# Changing a minibinder at the surface of holo-[acyl-carrier-protein] synthase

A phenylalanine on one of the target's helices sat at the heart of this site, with a leucine-lined patch to one side, a glutamate to the other and arginines along the rim. The target was a bacterial holo-[acyl-carrier-protein] synthase, and its partner was a 64-residue minibinder. None of these binders was made or assayed, so all structures and outcomes are computed predictions.

Target sequence: MITGIGVDIVDLARFDRAITRTPKLVPRLFAESERDLPLHSLAARFAAKEAVIKALGRADVVRAIDIEVVSDEHGNPSLHLHGAVAELAAQRGIRHWHLTMTHDAGVACAFVVAETEDAR

Starting binder: QFDYIFFQLFRLALQLVDDEDKLDKLLKYFVEKDDEIFDEFENVPPEDFPEKAKEIIEEFLKQQ

The two are predicted to dock like this:
Amino acid sequence: MITGIGVDIVDLARFDRAITRTPKLVPRLFAESERDLPLHSLAARFAAKEAVIKALGRADVVRAIDIEVVSDEHGNPSLHLHGAVAELAAQRGIRHWHLTMTHDAGVACAFVVAETEDAR
Amino acid sequence: QFDYIFFQLFRLALQLVDDEDKLDKLLKYFVEKDDEIFDEFENVPPEDFPEKAKEIIEEFLKQQ
Repeated sequence: MITGIGVDIVDLARFDRAITRTPKLVPRLFAESERDLPLHSLAARFAAKEAVIKALGRADVVRAIDIEVVSDEHGNPSLHLHGAVAELAAQRGIRHWHLTMTHDAGVACAFVVAETEDAR
Repeated sequence: QFDYIFFQLFRLALQLVDDEDKLDKLLKYFVEKDDEIFDEFENVPPEDFPEKAKEIIEEFLKQQ
């Protein structure tokens, strides 16, 4: 059963300008594993982190670095949650996370679905 | 803790500030004065962090 949905859109030009002019933003917003990615990929990951927060509906225990986007060998993204975010998701019975990301038309977009356990 | 506050500050800055030069100054302020900014959250309940972050942004913009 779906218990949460989140979407976020990031202006690529504004994000690119922000990171380029203030590069110290990167270690504050992204995990070590994410920091060497192209700016379009960082923008999509920023959108994904916000989409997860929206799907949880509660932001008070969330660290951005605990919401990690990992790509497989085919470039398919998935969510790896850590720390208090992982604990909150487990407490709510969330067993499945679905993520898709895209960038086009000057924006990056991420869409997230949270699902509970199938069995009762 | 820090990272969540900083995430909210950056997200709201992108959302609320249309002027590119003011946005640049605001983002530099966040990274340079982070200790002073985080002190303002010390007694704020986490559910009020977005409103506090908005207040900080608005106060900065009044002085620009």

In the starting model, the binder's first helix laid Phe6, Phe7 and Phe10 across target Leu25, Leu29, Phe46 and Ile53. Its second helix presented Glu20, Asp21, Asp24 and Asp34 to target Arg14, Arg17, Arg21 and Arg28. A script chose the changes, and each candidate was compared with the baseline, the best design up to that point.

## K28R

Checked in silico, K28R looked like a wash. Binder Lys28, on the second helix, only grazed target Thr22, and arginine did the same. The swap preserved both the charge and the marginal contact, and the baseline stayed as it was.

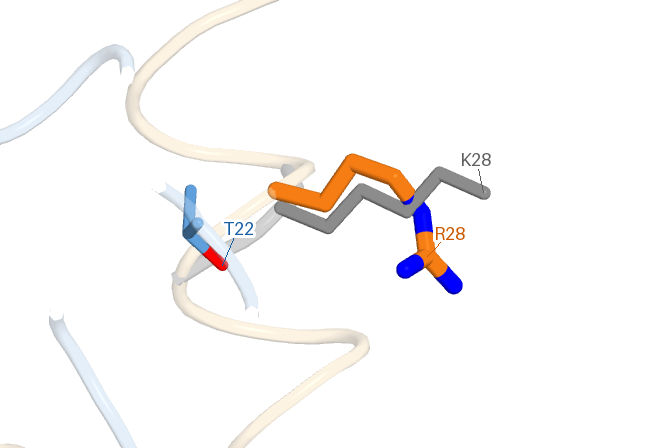
K28R beside target Thr22, with the old side chain in gray, the new one in orange and the target in blue. Here and below, any dashes link polar atoms that lie close in one sampled model; some don't hold up in repeat predictions, and the text doesn't count them.

## F2E

By the prediction, F2E should not alter affinity for the target. Neither phenylalanine nor glutamate at this spot near the start of the first helix kept up a contact with the target, which probably explains why so different a side chain mattered so little. The binder kept Phe2.

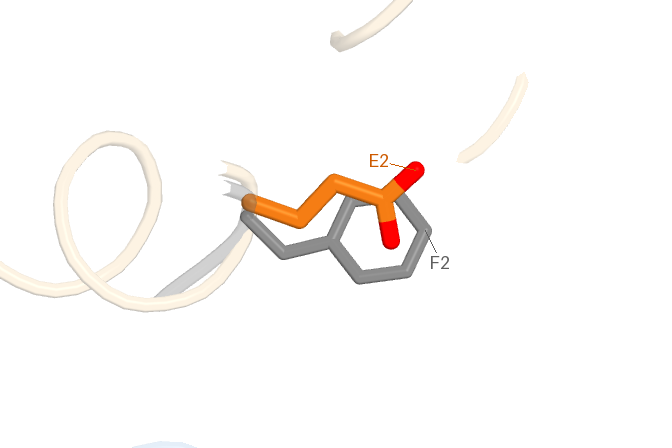
F2E, with no target residue near enough to be drawn.

## Q1S+Y4R+L27A

When Q1S+Y4R+L27A was modeled, the complex was stabilized. At the binder's N terminus, serine brushed target Arg63 as glutamine had. On the first helix, Tyr4 had rested against target Ala59, whereas Arg4 lay against target Val61. On the second, Leu27 had met target Ala18 and Leu25, and the smaller Ala27 met Thr22 and Leu25.

Elsewhere, binder Asp3 gained a salt bridge to target Arg28, and binder Leu14 reached target Phe46. The helices may have settled a little differently, but this candidate could not show which change was responsible. All three entered the baseline.

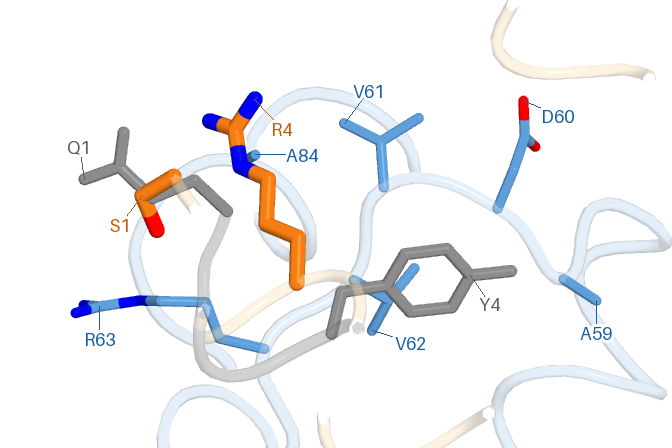
Y4R and Q1S near target Ala59, Asp60, Val61, Val62 and Arg63.

## R11K

With R11K, predicted affinity was neither raised nor lowered. Binder Arg11, on the first helix, formed salt bridges with target Asp8 and Glu50 while sitting near the positive charge of target Lys54. Lysine kept the Asp8 bridge and leaned on target Phe46 and Glu50. Losing the Glu50 bridge may have been offset by less repulsion from Lys54. Arg11 stayed.

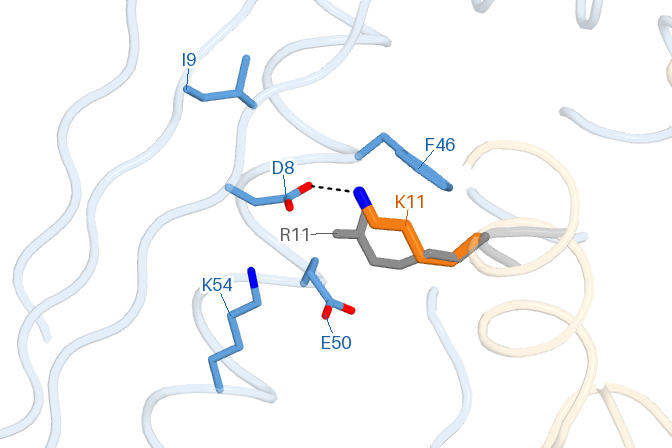
R11K among target Asp8, Ile9, Phe46, Glu50 and Lys54.

## D3Y+L23E+D24Y

The binder with D3Y+L23E+D24Y was predicted to be a far weaker hit than the baseline. Binder Asp3, on the first helix, had paired with target Arg28. On the second helix, Asp24 had paired with target Arg17 and Arg21, and Leu23 had just reached target Arg14.

The candidate could not be placed reliably on the target, so there were no new contacts to interpret. Removing carboxylates from an arginine-rich rim was a plausible cause, though the three changes could not be separated. None was kept.

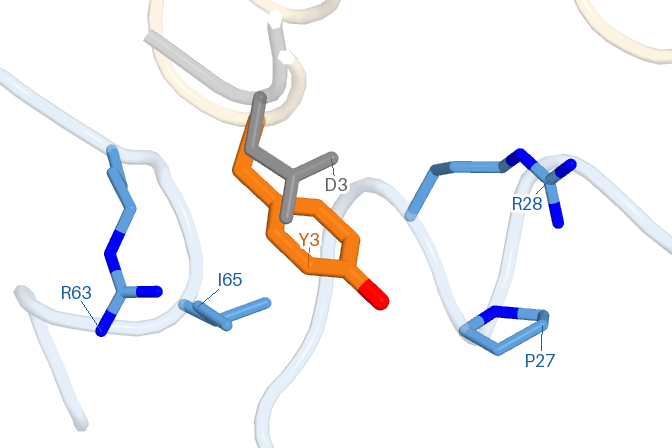
D3Y with target Pro27, Arg28, Arg63 and Ile65.

## L14F+E20I+F30N

Next came L14F+E20I+F30N, which left computed binding essentially unaffected. On the binder's first helix, Phe14 kept leucine's backbone hydrogen bond to target Arg14 and its contact with Phe46, and spread onto target Val10, Arg14 and Phe15. On the second helix, Ile20 still lay against target Arg17 but lacked glutamate's salt bridges to Arg14 and Arg17. Binder position 30 had no lasting contact either way.

Binder Phe7 also shifted from target Lys49 and Glu50 toward Leu29 and Val62. Gains and losses may have cancelled, and the baseline stood.

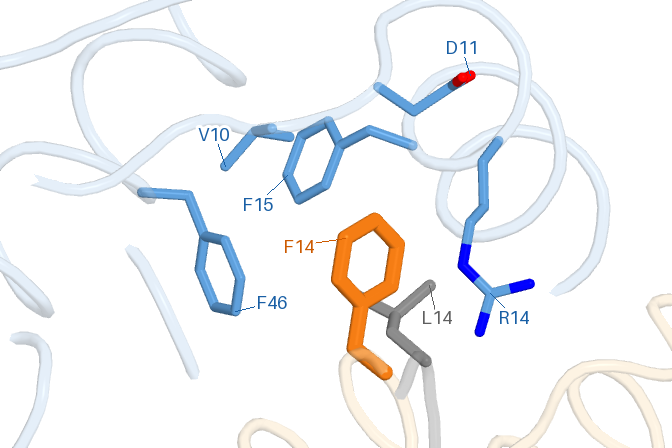
L14F among target Val10, Asp11, Arg14, Phe15 and Phe46.

## F7W

In the calculation, F7W looked like a downgrade. Binder Phe7, on the first helix, nestled among target Phe46, Lys49, Glu50, Ile53 and Ala64. Tryptophan kept those neighbors and added target Val62 and Ile67, so the contacts alone did not explain the loss. The larger ring may have fitted less comfortably. Phe7 was retained.

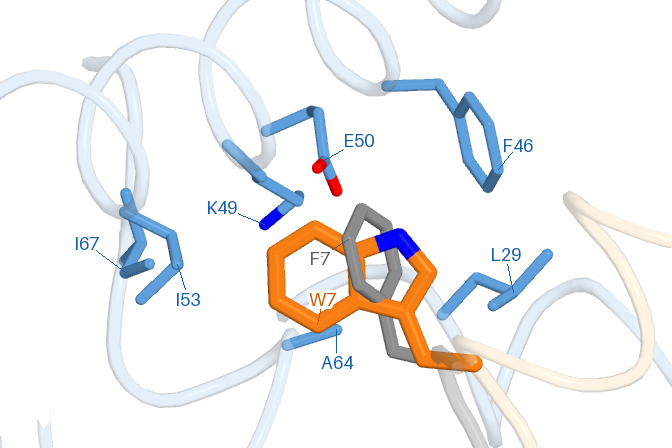
F7W surrounded by target Leu29, Phe46, Lys49, Glu50, Ile53, Ala64 and Ile67.

## K28R alongside Ala27

In silico, K28R was not expected to alter affinity on this baseline either. Binder Lys28 now rested against target Thr22, while arginine only skimmed it. That loosening apparently cost little, and lysine remained.

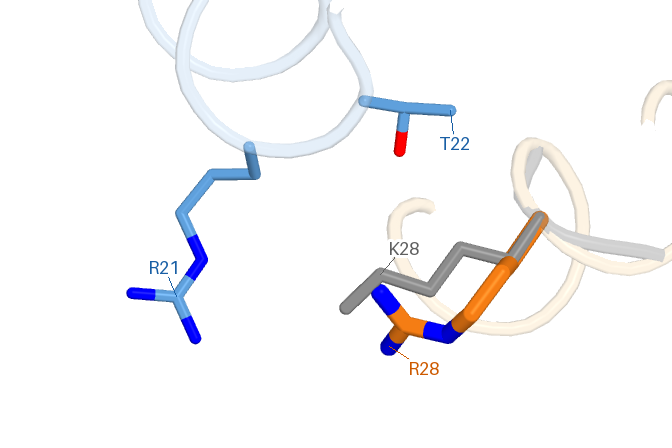
K28R next to target Arg21 and Thr22.

## V17I

Modeling V17I gave a destabilized complex. Binder Val17, in the loop between the first two helices, made a backbone hydrogen bond to target Arg14, and so did isoleucine. Farther away, binder Phe10 lost target Ala18 and binder Phe7 gained target Val62. The extra methylene may have nudged the helices, but the local contact offered no explanation. The change was dropped.

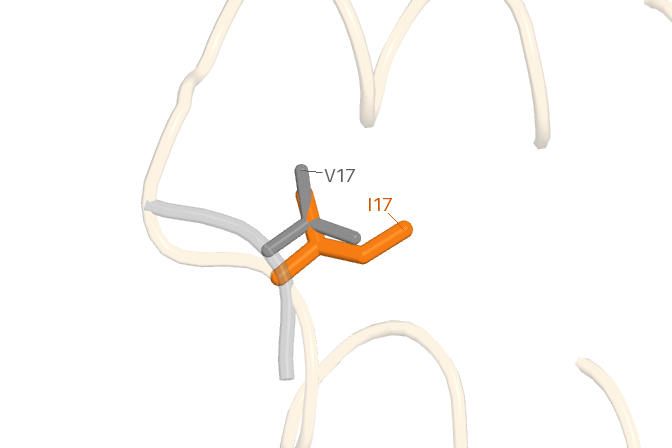
V17I, with no target residue within drawing range.

## D34E

Relative to the baseline, D34E neither raised nor lowered predicted affinity. Binder Asp34, late in the second helix, formed a salt bridge with target Arg28, and the longer glutamate preserved it. Some packing shifted, with binder Val31 losing target Leu25, but the flexible arginine seemed able to meet either acid. Asp34 stayed.

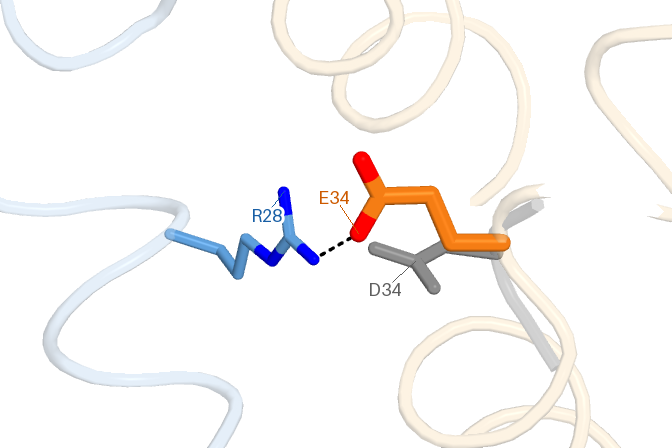
D34E and target Arg28.

## R11D

The binder carrying R11D was a weaker predicted hit than the baseline. Aspartate still touched target Phe46 and Glu50, but arginine's salt bridges to target Asp8 and Glu50 were gone, and a negative charge now sat beside Glu50. Since lysine had been tolerated, this acidic patch seemed to prefer a long, positive side chain. The binder kept Arg11.

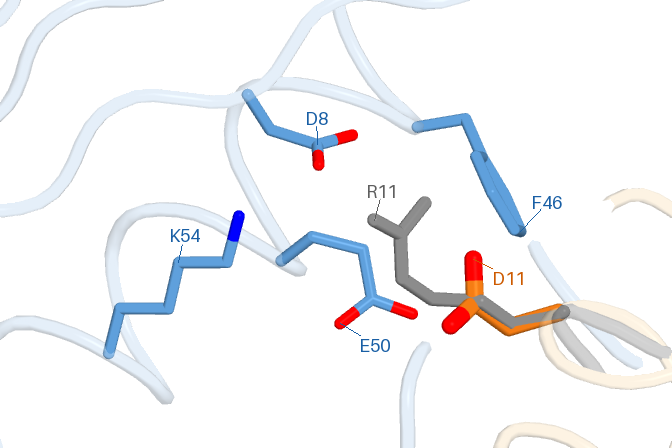
R11D with target Asp8, Phe46, Glu50 and Lys54.

## D24V

When D24V was examined, computed binding was diminished. Binder Asp24 had bridged target Arg17 and Arg21 from the second helix. Valine still lay against Arg21 but could pair with neither charge, and binder Val31 came away from target Thr22 and Leu25. The carboxylate probably helped hold this helix against the rim, and it was retained.

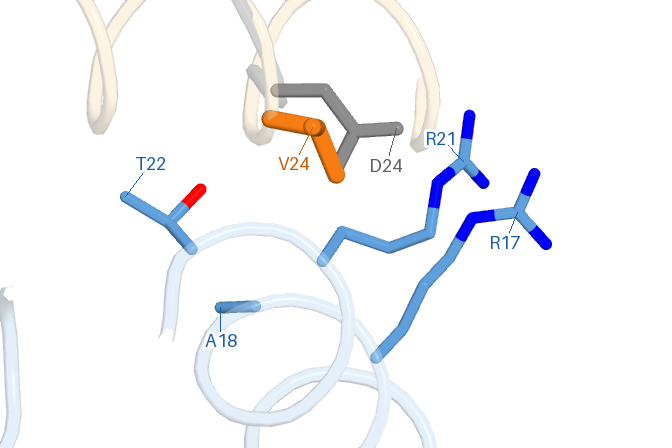
D24V near target Arg17, Ala18, Arg21 and Thr22.

## Q8K

Checked computationally, Q8K looked like an upgrade. Binder Gln8, on the first helix, had only glanced off target Asp60, and lysine made no persistent contact at all, so direct contacts did not account for the gain. Longer-range attraction to Asp60 or a steadier helix were possibilities. Lys8 joined the baseline.

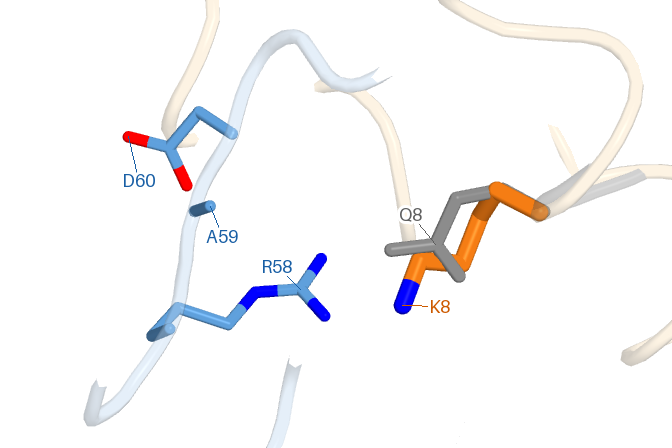
Q8K with target Arg58, Ala59 and Asp60.

## R4Y+R11K+K28R

According to the model, R4Y+R11K+K28R should lower affinity. Restoring binder Tyr4 exchanged contact with target Val61 for Ile53, Ala59 and Asp60. Binder Lys11 kept the bridge to target Asp8, lost the one to Glu50 and hydrogen-bonded to the backbone of target Ile9. Binder Arg28 grazed target Thr22, giving up the hydrogen bond that Lys28 now made to the backbone of target Arg21.

R11K and K28R had each been neutral on earlier baselines, which cast suspicion on R4Y without proving the case. The candidate was set aside.

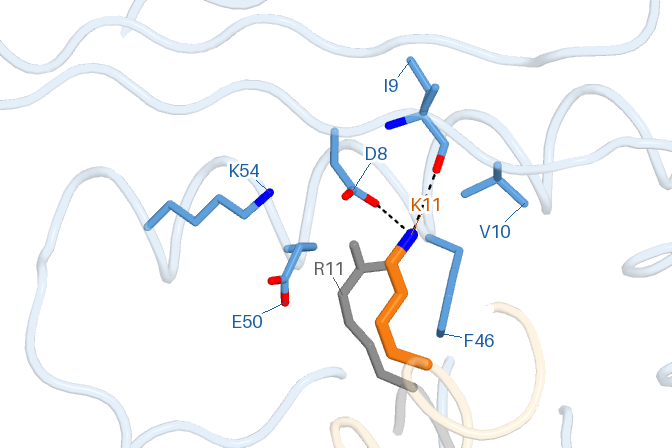
R11K among target Asp8, Ile9, Val10, Phe46, Glu50 and Lys54.

## R4Y

When R4Y was modeled alone, the complex was destabilized. Tyrosine again lay on target Ile53, Ala59 and Asp60 instead of Val61, and binder Ala27 again lost target Leu25, although binder Phe7 and Phe10 gained neighbors. This isolated a preference for binder Arg4, which stayed. Its charge may have suited the loop around target Asp60, though no salt bridge appeared there.

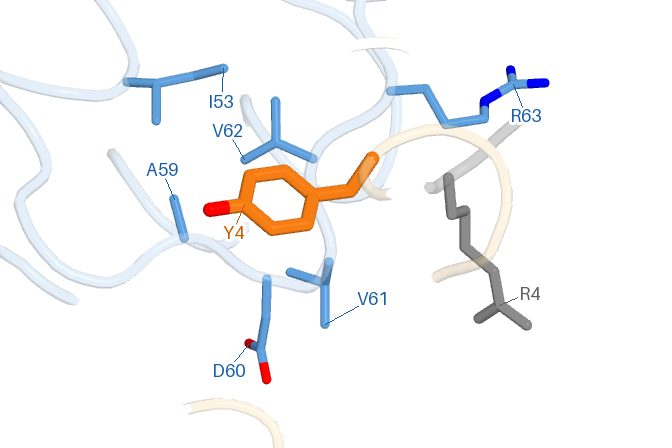
R4Y beside target Ile53 and the stretch from Ala59 to Arg63.

## L23D

With L23D, predicted affinity fell far below the baseline. Binder Leu23 had hardly reached target Arg14, whereas aspartate formed salt bridges with target Arg14 and Arg17. Meanwhile, binder Glu20 lost its bridge to target Arg14, binder Arg11 lost its bridge to target Asp8, and binder Phe10 left target Ala18.

Leucine may have supported the packing between the binder's own helices, a job poorly suited to a charged residue. That would also fit the large loss in the candidate containing L23E. Leu23 was kept.

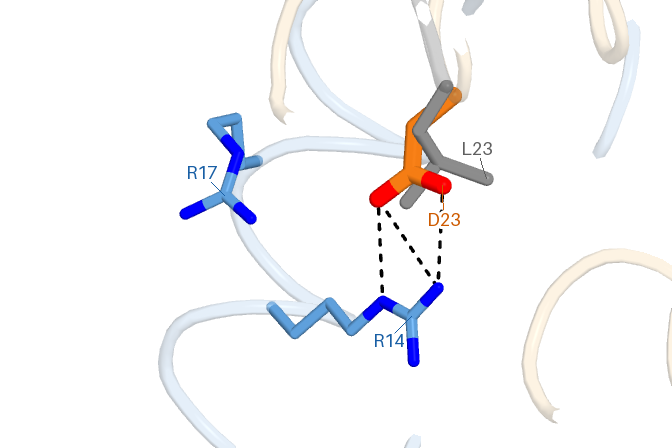
L23D with target Arg14 and Arg17.

## D34E in the binder carrying Lys8

The binder with D34E was predicted to be a hit comparable to the baseline. Glutamate again took over aspartate's salt bridge to target Arg28, this time with no other contacts shifting. Side-chain length seemed unimportant between these two acids, and the change was not adopted.

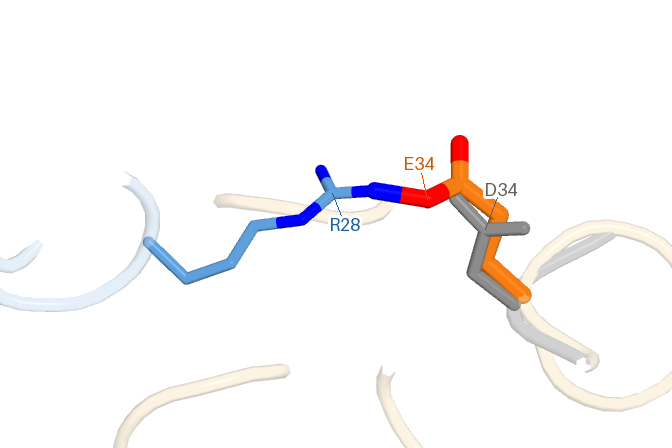
D34E beside target Arg28.

## D21N+K28D+D34E

Here D21N+K28D+D34E, all on the second helix, diminished modeled binding. Binder Asn21 only brushed target Arg17, where aspartate had made a salt bridge. Binder Asp28 hydrogen-bonded to target Thr22 in place of lysine's bond to the Arg21 backbone, and binder Glu34 kept the bridge to target Arg28. Because D34E alone had been neutral, the loss probably came from D21N, K28D or both. The baseline was unchanged.

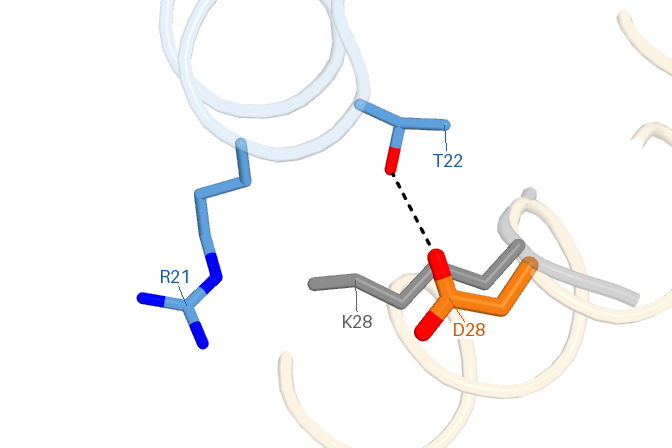
K28D near target Arg21 and Thr22.

## The final design: Q1S+Y4R+Q8K+L27A

The best design overall carried these four changes. It was predicted to bind far better than the starting binder, and its interface was modeled with confidence.

Final binder: SFDRIFFKLFRLALQLVDDEDKLDKLAKYFVEKDDEIFDEFENVPPEDFPEKAKEIIEEFLKQQ

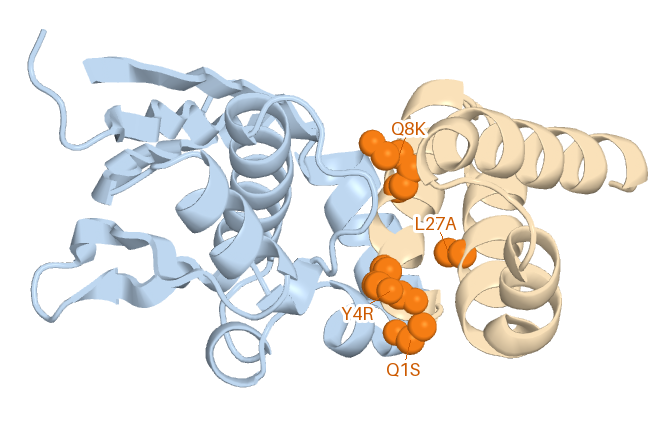
The whole final complex, with the target in pale blue, the binder in pale orange and the side chains that differ from the start as orange spheres.

## What this target wants from a binder

The predictions favored a hydrophobic face on the first helix, with binder Phe6, Phe7, Phe10 and Leu14 covering the surface around target Leu25, Leu29 and Phe46. Phenylalanine suited position 7 better than tryptophan. On the same helix they favored positive side chains: arginine or lysine at 11, facing target Asp8 and Glu50, arginine over tyrosine at 4, and lysine over glutamine at 8.

Along the target's arginine rim, the favored design presented acids at binder positions 3, 20, 21, 24 and 34. The evidence was clearest for Asp24. Either acid served at 34, and Glu20 was replaced without net predicted cost in one combination. Binder Ala27 and Val31 covered target Thr22 and Leu25, though alanine's own contribution was never isolated.

The predictions argued against aspartate at binder position 11, valine at 24, isoleucine in place of the loop's Val17 and, most strongly among single changes, aspartate in place of Leu23. Added contacts were an unreliable guide, since F7W, R4Y and L23D each touched more of the target at the changed position and each lowered predicted affinity.